# Nanobody mutations at the surface of a Bifidobacterium DUF4176 protein

The target is a DUF4176 domain-containing protein from Bifidobacterium, and the sequence used may be one domain of it. The site comprises a strand, the loop and helix that follow it, and a loop near the N-terminus. All structures and binding changes here are computed predictions, not laboratory measurements.

Target sequence: MKQSEQNSIKSEDTILPLGSVVKTRRDPGTLLVIIARAPLTVMHGTTGYFDYGAVQFPYGMTDPAKIVFFNRQDVTEMVFMGYINAEELSYERRFDEVTKSTSYPHLHL

Starting nanobody: QLQLVESGGGLVQAGGSMRLSCAASRNIRDLQFGWHRQAPGKQRELVAKIFDENSAAADSVKGRFTISRDNTKNTVYLQMNSLKVEDTAVYYCAAYPRKKPKLYWGQGTQVTVSS

Co-folded model of the target and the binder:
Amino acid sequence: MKQSEQNSIKSEDTILPLGSVVKTRRDPGTLLVIIARAPLTVMHGTTGYFDYGAVQFPYGMTDPAKIVFFNRQDVTEMVFMGYINAEELSYERRFDEVTKSTSYPHLHL
Amino acid sequence: QLQLVESGGGLVQAGGSMRLSCAASRNIRDLQFGWHRQAPGKQRELVAKIFDENSAAADSVKGRFTISRDNTKNTVYLQMNSLKVEDTAVYYCAAYPRKKPKLYWGQGTQVTVSS
């Protein structure tokens, strides 16, 4: 791997659209449907954000307390990419800039 | 690993057309692709994105640029029509694999639109 390639790709991976279906490292047998991006939550007494909030496919949101939070690096498989249009592409392009401007810390699992 | 090589760039007159290609080093059926561009002095911007049958182009190029893919040739295309001088930029292909997703970049191809 070239040194310049590694440097140029150190930016965050692209955020996935709402409605995308993914698998994660923590629970590899479960399909998750992304329903929120940059959701706020509390972890270990700290209020911050994750990249995603998701619910279990096919049940959806049966209990708001069961929303699963995780980040791009926690995703092990993208099963389905959600709907995209020009507005979605604009959101994805600006996601990192906007979330880094907030006073809330980026939480990690 | 995944390698991406862009080609098809060059000099073109305003109002003209050009097709960029992005050849992948492996099967692309499980890859999400995007084309990005970076004009001198500007930030890199997403121009178009495709995964399976789901595709879109950014507002700045909507109706003029179309992303497509040929899985048999492991290649993704960007068809650029009605080119404008402001489309002058280095165009980068990017891929996001279905498994172990991580963003991969090509080295870019220059597109220069002259008036």
């Amino acid at each position: 791997m070239k040194q310049s390639e590694q440097n140029s790709i150190k930016s965050e991976d692209t955020i996935l659209p709402l409605g995308s279906v993914v698998k994660t490292r923590r629970d590899p047998g479960t399909l998750l449907v992304i329903i929120a991006r940059a959701p706020l939550t509390v972890m270990h007494g700290t209020t911050g954000y994750f990249d995603y909030g998701a619910v279990q496919f096919p049940y959806g949101m049966t209990d708001p307390a069961k929303i699963v939070f995780f980040n791009r690096q926690d995703v092990t498989e993208m099963v389905f990419m959600g709907y995209i249009n020009a507005e979605e592409l604009s959101y994805e392009r600006r996601f990192d800039e906007v979330t880094k401007s907030t006073s809330y810390p980026h939480l990690h699992l | 690993q995944l390698q991406l090589v862009e080609s098809g760039g060059g000099l073109v007159q305003a109002g003209g057309s050009m097709r960029l290609s992005c050849a992948a080093s492996r099967n692309i059926r499980d890859l999400q692709f995007g084309w990005h561009r970076q004009a001198p002095g500007k930030q890199r911007e997403l121009v178009a994105k495709i995964f399976d049958e789901n595709s879109a182009a950014a507002d700045s190029v909507k109706g003029r640029f179309t992303i497509s893919r040929d899985n048999t040739k492991n290649t993704v295309y960007l068809q650029m029509n009605s080119l404008k001088v402001e489309d002058t930029a280095v165009y980068y292909c990017a891929a996001y694999p279905r498994k172990k997703p991580k963003l991969y970049w090509g080295q870019g191809t220059q597109v220069t639109v002259s008036s």

Residues are numbered sequentially along each chain, without an antibody numbering scheme. Every mutation is in the binder, and each mutant is built from and compared with the incumbent, the best design up to that point.

## CDR2 and the target's loop and helix

Asn54Gln with Ser55Ile, both in CDR2, is predicted to stabilize the complex, and this mutant becomes the incumbent. Asn54 hydrogen bonds to the backbone of target Met81 and Gly82. Glutamine, one methylene longer, keeps those bonds, adds another to the Ile84 backbone and trades packing against Met81 for Tyr83. Binder Glu45 also meets target Arg93. Position 55 only grazes Ile84 in either form, so glutamine's reach is the likelier cause, though it is not isolated.

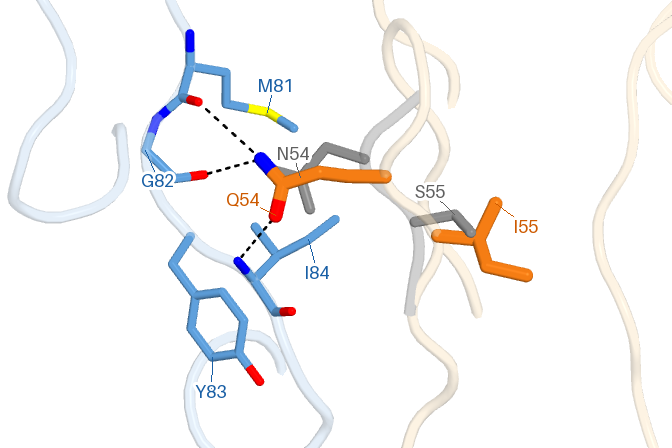
Asn54Gln and Ser55Ile beside target Met81 to Ile84, with old side chains in gray, new ones in orange and target residues in blue. The close-ups each come from a single predicted structure, whose polar contacts are dashed; the text counts only contacts that most of the models share.

Gln54Leu in CDR2 with Pro101Asn in CDR3 brings a large predicted loss, and the binder can no longer be placed reliably. Leucine's side chain cannot make glutamine's hydrogen bonds to the target backbone, while asparagine replaces a rigid ring that rests against target Val75 and Thr76. Either change could be responsible.

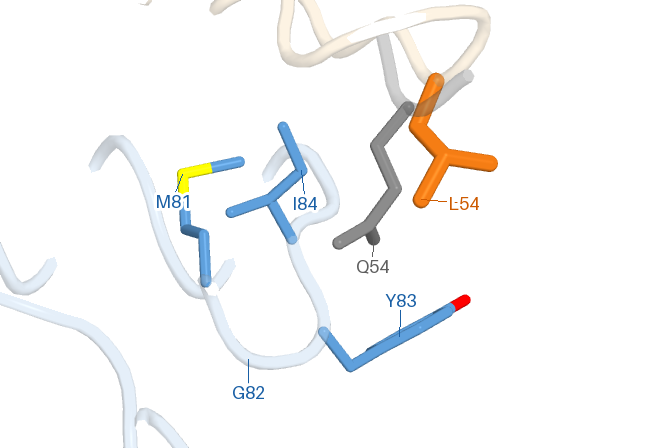
Gln54Leu, laid onto the incumbent's pose, beside target Met81 to Ile84.

Computed binding goes down sharply with the CDR2 pair Ala56Leu and Ala58Met, which yields no dependable model of the complex. Ala56 nestles against target Ile84, Asn85 and Leu89, where the loop enters the helix, and Ala58 skims Ala86 and Leu89. Much of this surface is hydrophobic, but it may lack room for larger side chains.

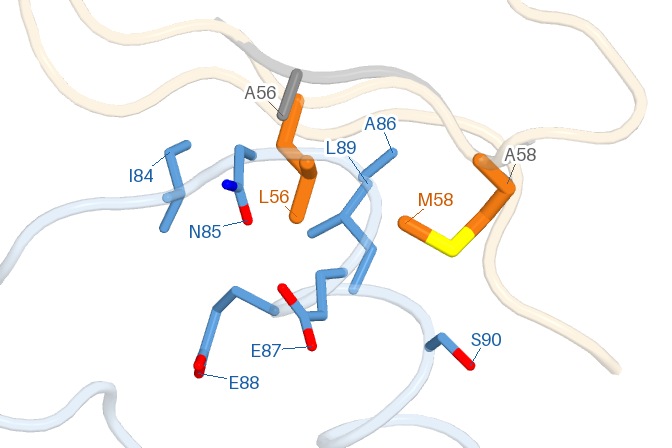
Ala56Leu and Ala58Met, laid onto the incumbent's pose, beside target Ile84 to Ser90.

The mutant carrying Lys49Met in CDR2 and Tyr96Phe in CDR3 ranks far worse, and its placement is uncertain. In the incumbent, Lys49 lies along target Ile84 and Leu89 and forms a salt bridge with Glu92, while Tyr96 contacts Thr14, Leu16 and Met78. Both replacements roughly preserve shape, which suggests that the charge, the hydroxyl or both matter.

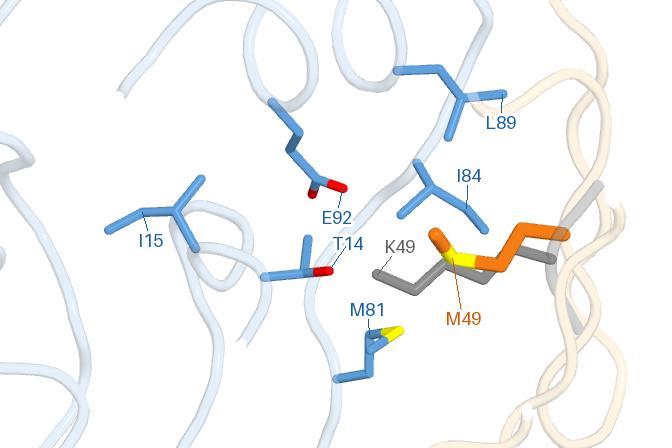
Lys49Met among target residues including Met81, Ile84, Leu89 and Glu92.

Gln54Phe with the CDR3 mutation Arg98Lys is predicted to destabilize the complex greatly, leaving its geometry unresolved. Phenylalanine has no amide to offer the target loop. Arg98 pairs its main chain with target Met78 and also hydrogen bonds to the backbone of Met78 and Val79. Lysine retains the charge but may not reproduce the bonding of arginine's broad guanidinium group.

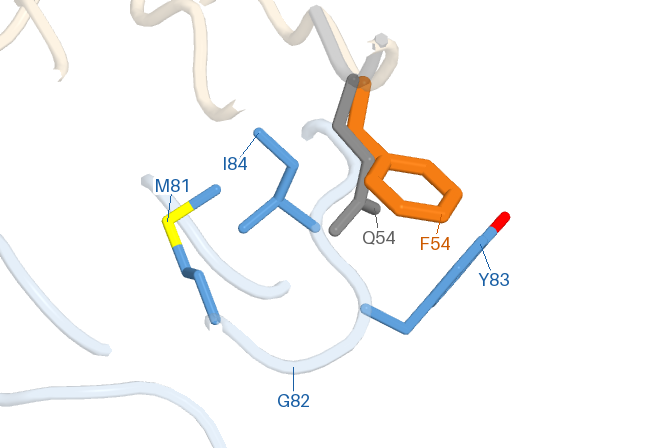
Gln54Phe, laid onto the incumbent's pose, next to target Met81 to Ile84.

## The patch around target Met78 and Met81

Gln32Ser in CDR1 with Phe51Tyr in CDR2 brings a large predicted gain, and both are carried forward. Serine keeps the contact with target Met81, and the ring at 51 now touches Phe80 as well as Met78 and Met81. Elsewhere, binder Lys49 reaches Met81 and Arg98 gains a salt bridge with target Glu77, although Gln54 and Arg98 give up hydrogen bonds to the backbone of Met81 and Met78, respectively. A smaller residue at 32 may let the tyrosine settle against this hydrophobic patch, but their contributions cannot be separated.

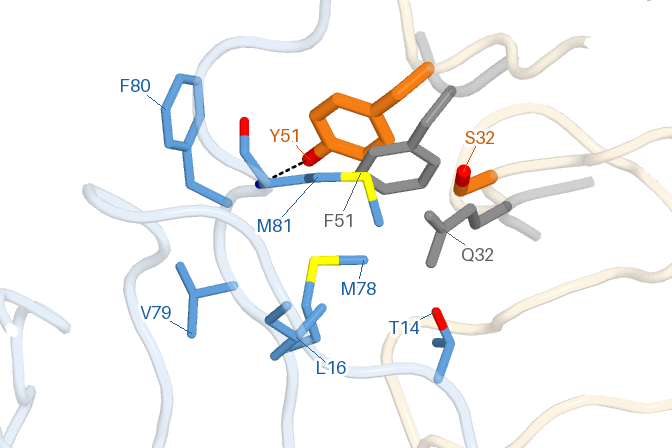
Phe51Tyr and Gln32Ser with target Thr14, Leu16 and Met78 to Met81.

With Tyr51Asn and Gln54Leu, computed binding falls steeply and no trustworthy arrangement emerges. Asparagine is small and polar where the ring covered target Met78, Phe80 and Met81. Leucine is nonpolar where glutamine bonded to the backbone of Gly82 and Ile84. Each appears mismatched to the surface it would face.

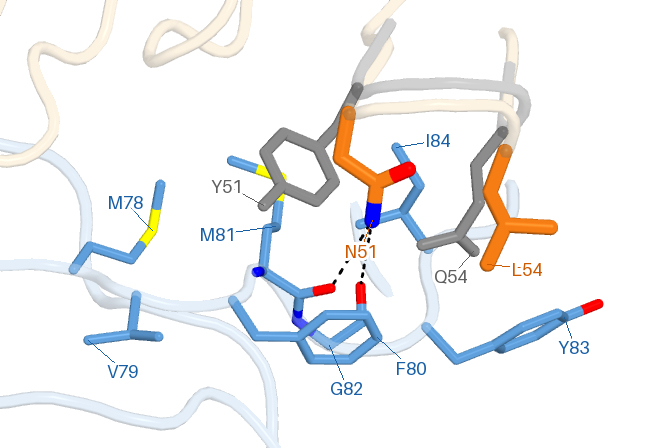
Tyr51Asn and Gln54Leu along target Met78 to Ile84.

## CDR3 and the target strand

Lys99Arg with Lys102Asn, both in CDR3, ranks worse than the incumbent. Lys99 forms a salt bridge with target Glu77, whereas arginine, despite its equal charge, only brushes Thr76 and Glu77. Asn102 makes fuller contact with target Asp13, and binder Arg44 and Trp105 meet target Ile9. These additions may not make up for the loosened contact with the strand.

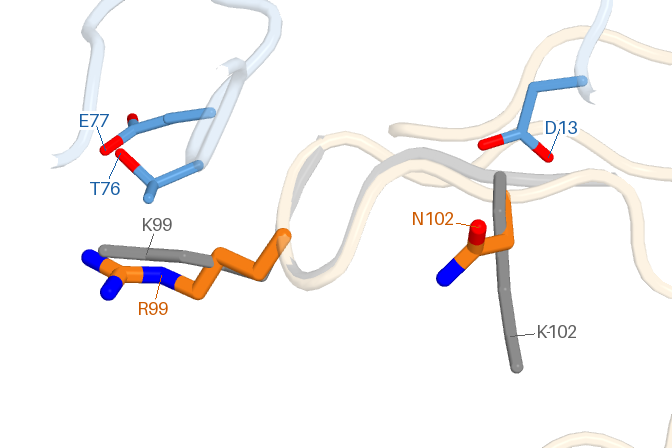
Lys99Arg and Lys102Asn near target Asp13, Thr76 and Glu77.

Arg29Asp in CDR1 with Tyr96Ile in CDR3 produces a large predicted loss. Position 29 has no lasting contact with the target before or after. Tyr96, however, spans target Thr14, Leu16 and Met78, and the shorter, branched isoleucine holds none of them. Among other rearrangements, binder Ser32 parts from target Met81. The missing ring is the more direct explanation, though the charge reversal could contribute.

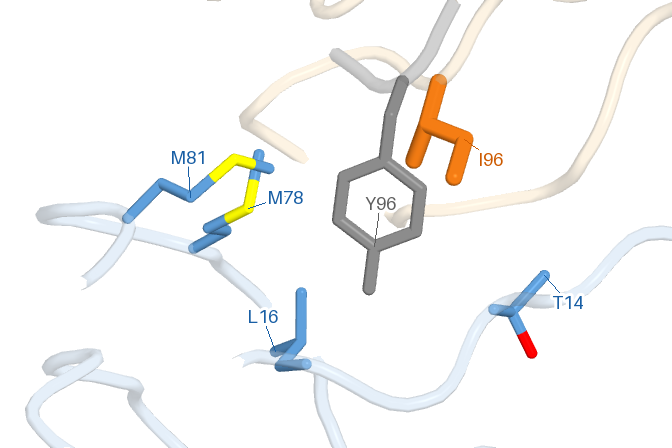
Tyr96Ile with target Thr14, Leu16, Met78 and Met81.

Tyr51Trp with Pro101Ala is predicted to destabilize the complex strongly, and the binder shifts on the target. Tryptophan retains target Met78 and Met81 but loses Phe80, and alanine gives up proline's contacts with Val75, Thr76 and Glu77. Binder Ser32, Gln54 and Tyr96 also lose packing. An oversized ring, a more flexible CDR3 or both could account for the shift.

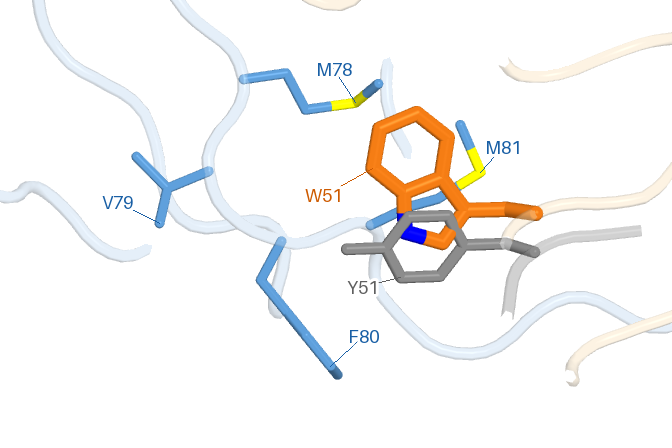
Tyr51Trp beside target Met78 to Met81.

Computed binding goes up with Ile55Ala in CDR2 and Lys99Tyr in CDR3, making this mutant the incumbent. Position 55 remains at the fringe of target Ile84. Tyr99 lies against Glu77 without lysine's salt bridge, so a positive charge appears dispensable here. In this design, binder Tyr51 also hydrogen bonds to the target Met81 backbone. The contacts of the mutated residues themselves do not explain the gain.

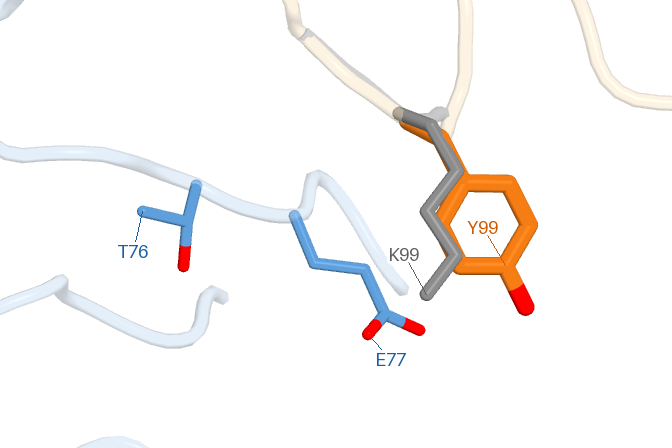
Lys99Tyr beside target Thr76 and Glu77.

## The center and rim of the interface

The CDR2 pair Tyr51Trp and Gln54Phe ranks far worse, with no reliable docking geometry. It removes both the hydroxyl available to the target Met81 backbone and the amide that bonds to Gly82 and Ile84. Extra aromatic bulk seems a poor substitute for polar groups along this stretch of backbone.

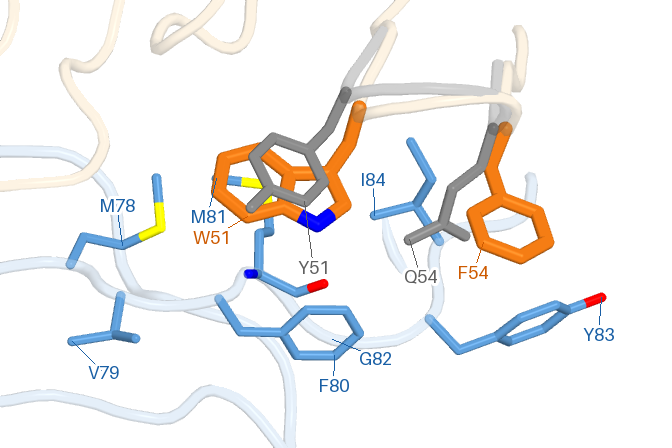
Tyr51Trp and Gln54Phe, laid onto the incumbent's pose, along target Met78 to Ile84.

Tyr99Ile with Lys102Arg leaves computed binding essentially unchanged, and the incumbent stays. Isoleucine rests against target Glu77 as tyrosine does, arginine is as marginal to Asp13 as lysine, and binder Pro101 adds a contact with target Met78. Position 99 therefore seems not to require an aromatic ring.

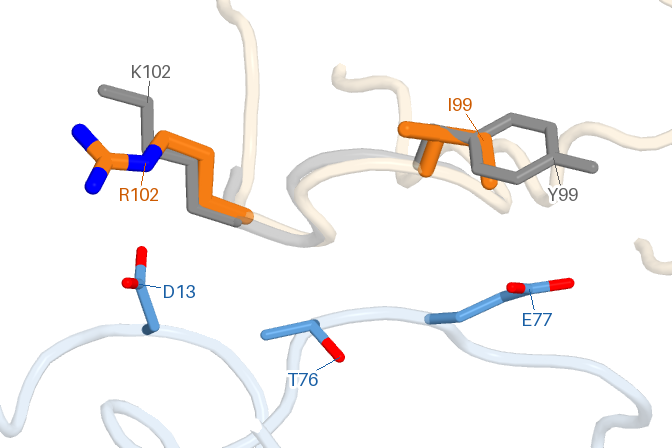
Lys102Arg and Tyr99Ile near target Asp13, Thr76 and Glu77.

For Ile50Gln in CDR2 with Arg98Tyr in CDR3, the predicted loss is large and the binding mode becomes uncertain. Arg98 lies against target Glu77 and Val79, pairs backbones with Met78, and makes a salt bridge to Glu77 that tyrosine cannot replace. Ile50 hardly reaches target Ile84, but a polar residue there might disturb the nanobody's own packing.

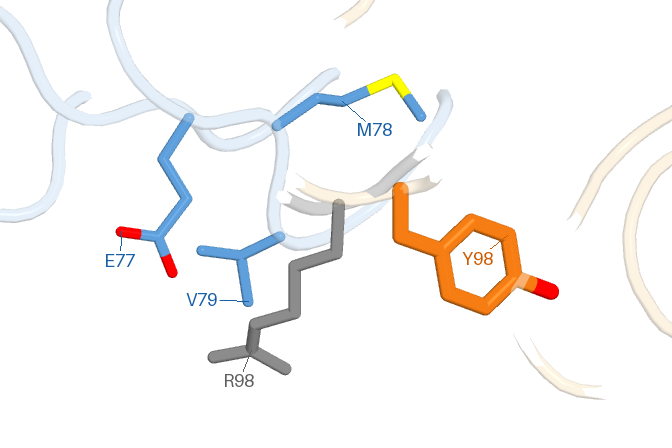
Arg98Tyr with target Glu77, Met78 and Val79.

Pro97Leu with Tyr99Phe, both in CDR3, is predicted to destabilize the complex. The contacts offer no explanation, since position 97 still only skirts target Met78 and position 99 still meets Glu77. Proline may help to hold the loop's shape. The lost hydroxyl is a less likely cause, because the mutant with Ile99 also lacks it and ranks level with the incumbent.

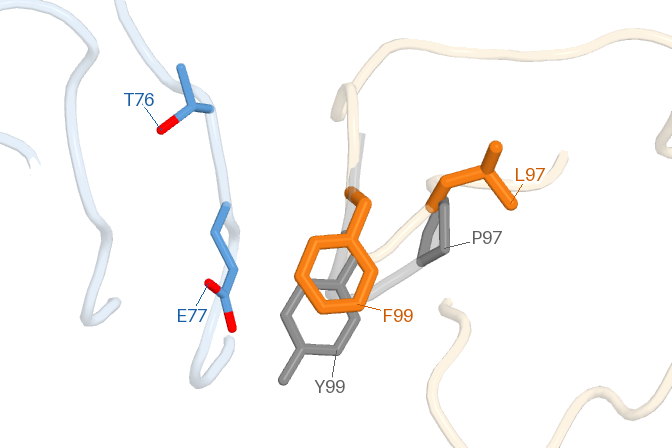
Tyr99Phe and Pro97Leu with target Thr76 and Glu77.

Tyr51Phe and Tyr99Lys restore two starting residues, and computed binding drops far below the incumbent's. Phe51 keeps target Met78 and Met81 but loses Phe80 and the hydrogen bond to the Met81 backbone. Lys99 touches Glu77 without forming a salt bridge, and binder Arg98 loses its own bridge to Glu77 while gaining a bond to the Val79 backbone. This is consistent with a role for the Tyr51 hydroxyl, although the change at 99 may share the cost.

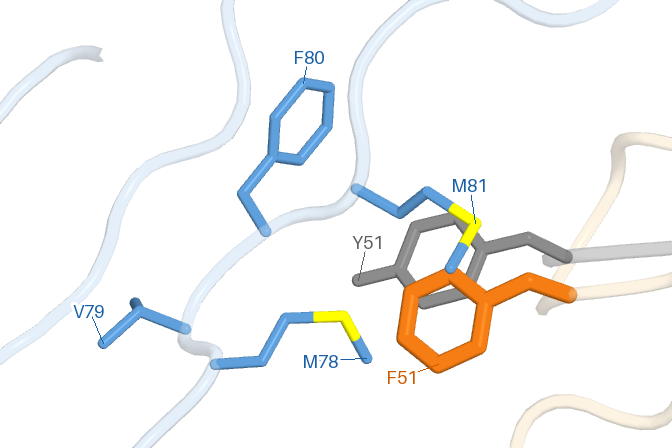
Tyr51Phe beside target Met78 to Met81.

The CDR1 pair Asp30Glu and Ser32Ala ranks about level with the incumbent and is not carried forward. Either acid at 30 makes only glancing contact with target Met78, and alanine sits against Met81 as serine does. Small size may matter more at 32 than a hydroxyl.

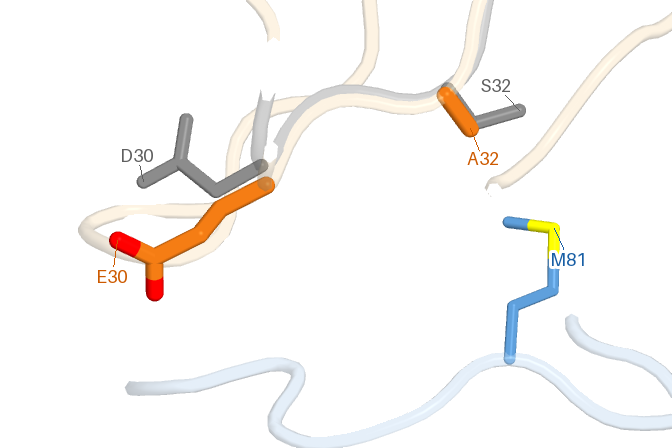
Ser32Ala and Asp30Glu with target Met81.

## The interface as a whole

The best design carries Gln32Ser, Phe51Tyr, Asn54Gln, Ser55Ala and Lys99Tyr. It ranks far better than the starting nanobody, and its interface is predicted with confidence.

Final nanobody: QLQLVESGGGLVQAGGSMRLSCAASRNIRDLSFGWHRQAPGKQRELVAKIYDEQAAAADSVKGRFTISRDNTKNTVYLQMNSLKVEDTAVYYCAAYPRYKPKLYWGQGTQVTVSS

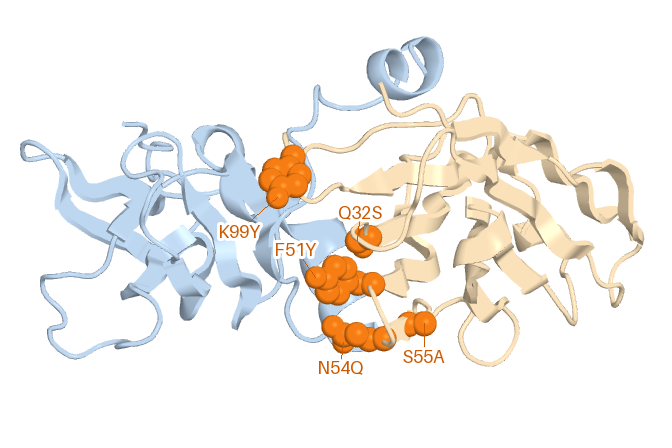
The final complex, with the target in pale blue, the binder in pale orange and side chains that differ from the start as orange spheres.

Because every mutant changes two positions, preferences for single residues are inferences. In CDR2, the predictions favor side chains that combine packing with a polar bond: tyrosine at 51 on the target's Met78, Phe80 and Met81 patch, glutamine at 54 along the Gly82 and Ile84 backbone, and lysine at 49 reaching Glu92. Small residues are favored at binder positions 32 and 56. In CDR3, they favor tyrosine at 96 between the target's N-terminal loop and strand, arginine at 98 opposite Glu77, and prolines at 97 and 101, with the main chain at 98 and 100 bonded to target Met78 and Thr76.

Binder positions 30, 55, 99 and 102 appear more tolerant. The predictions argue against hydrophobic replacements at 54, added bulk around 56 and 58, exchanging the tyrosines at 51 and 96 even for other aromatics, and removing the positive charges that face target Glu77 from position 98 and Glu92 from position 49.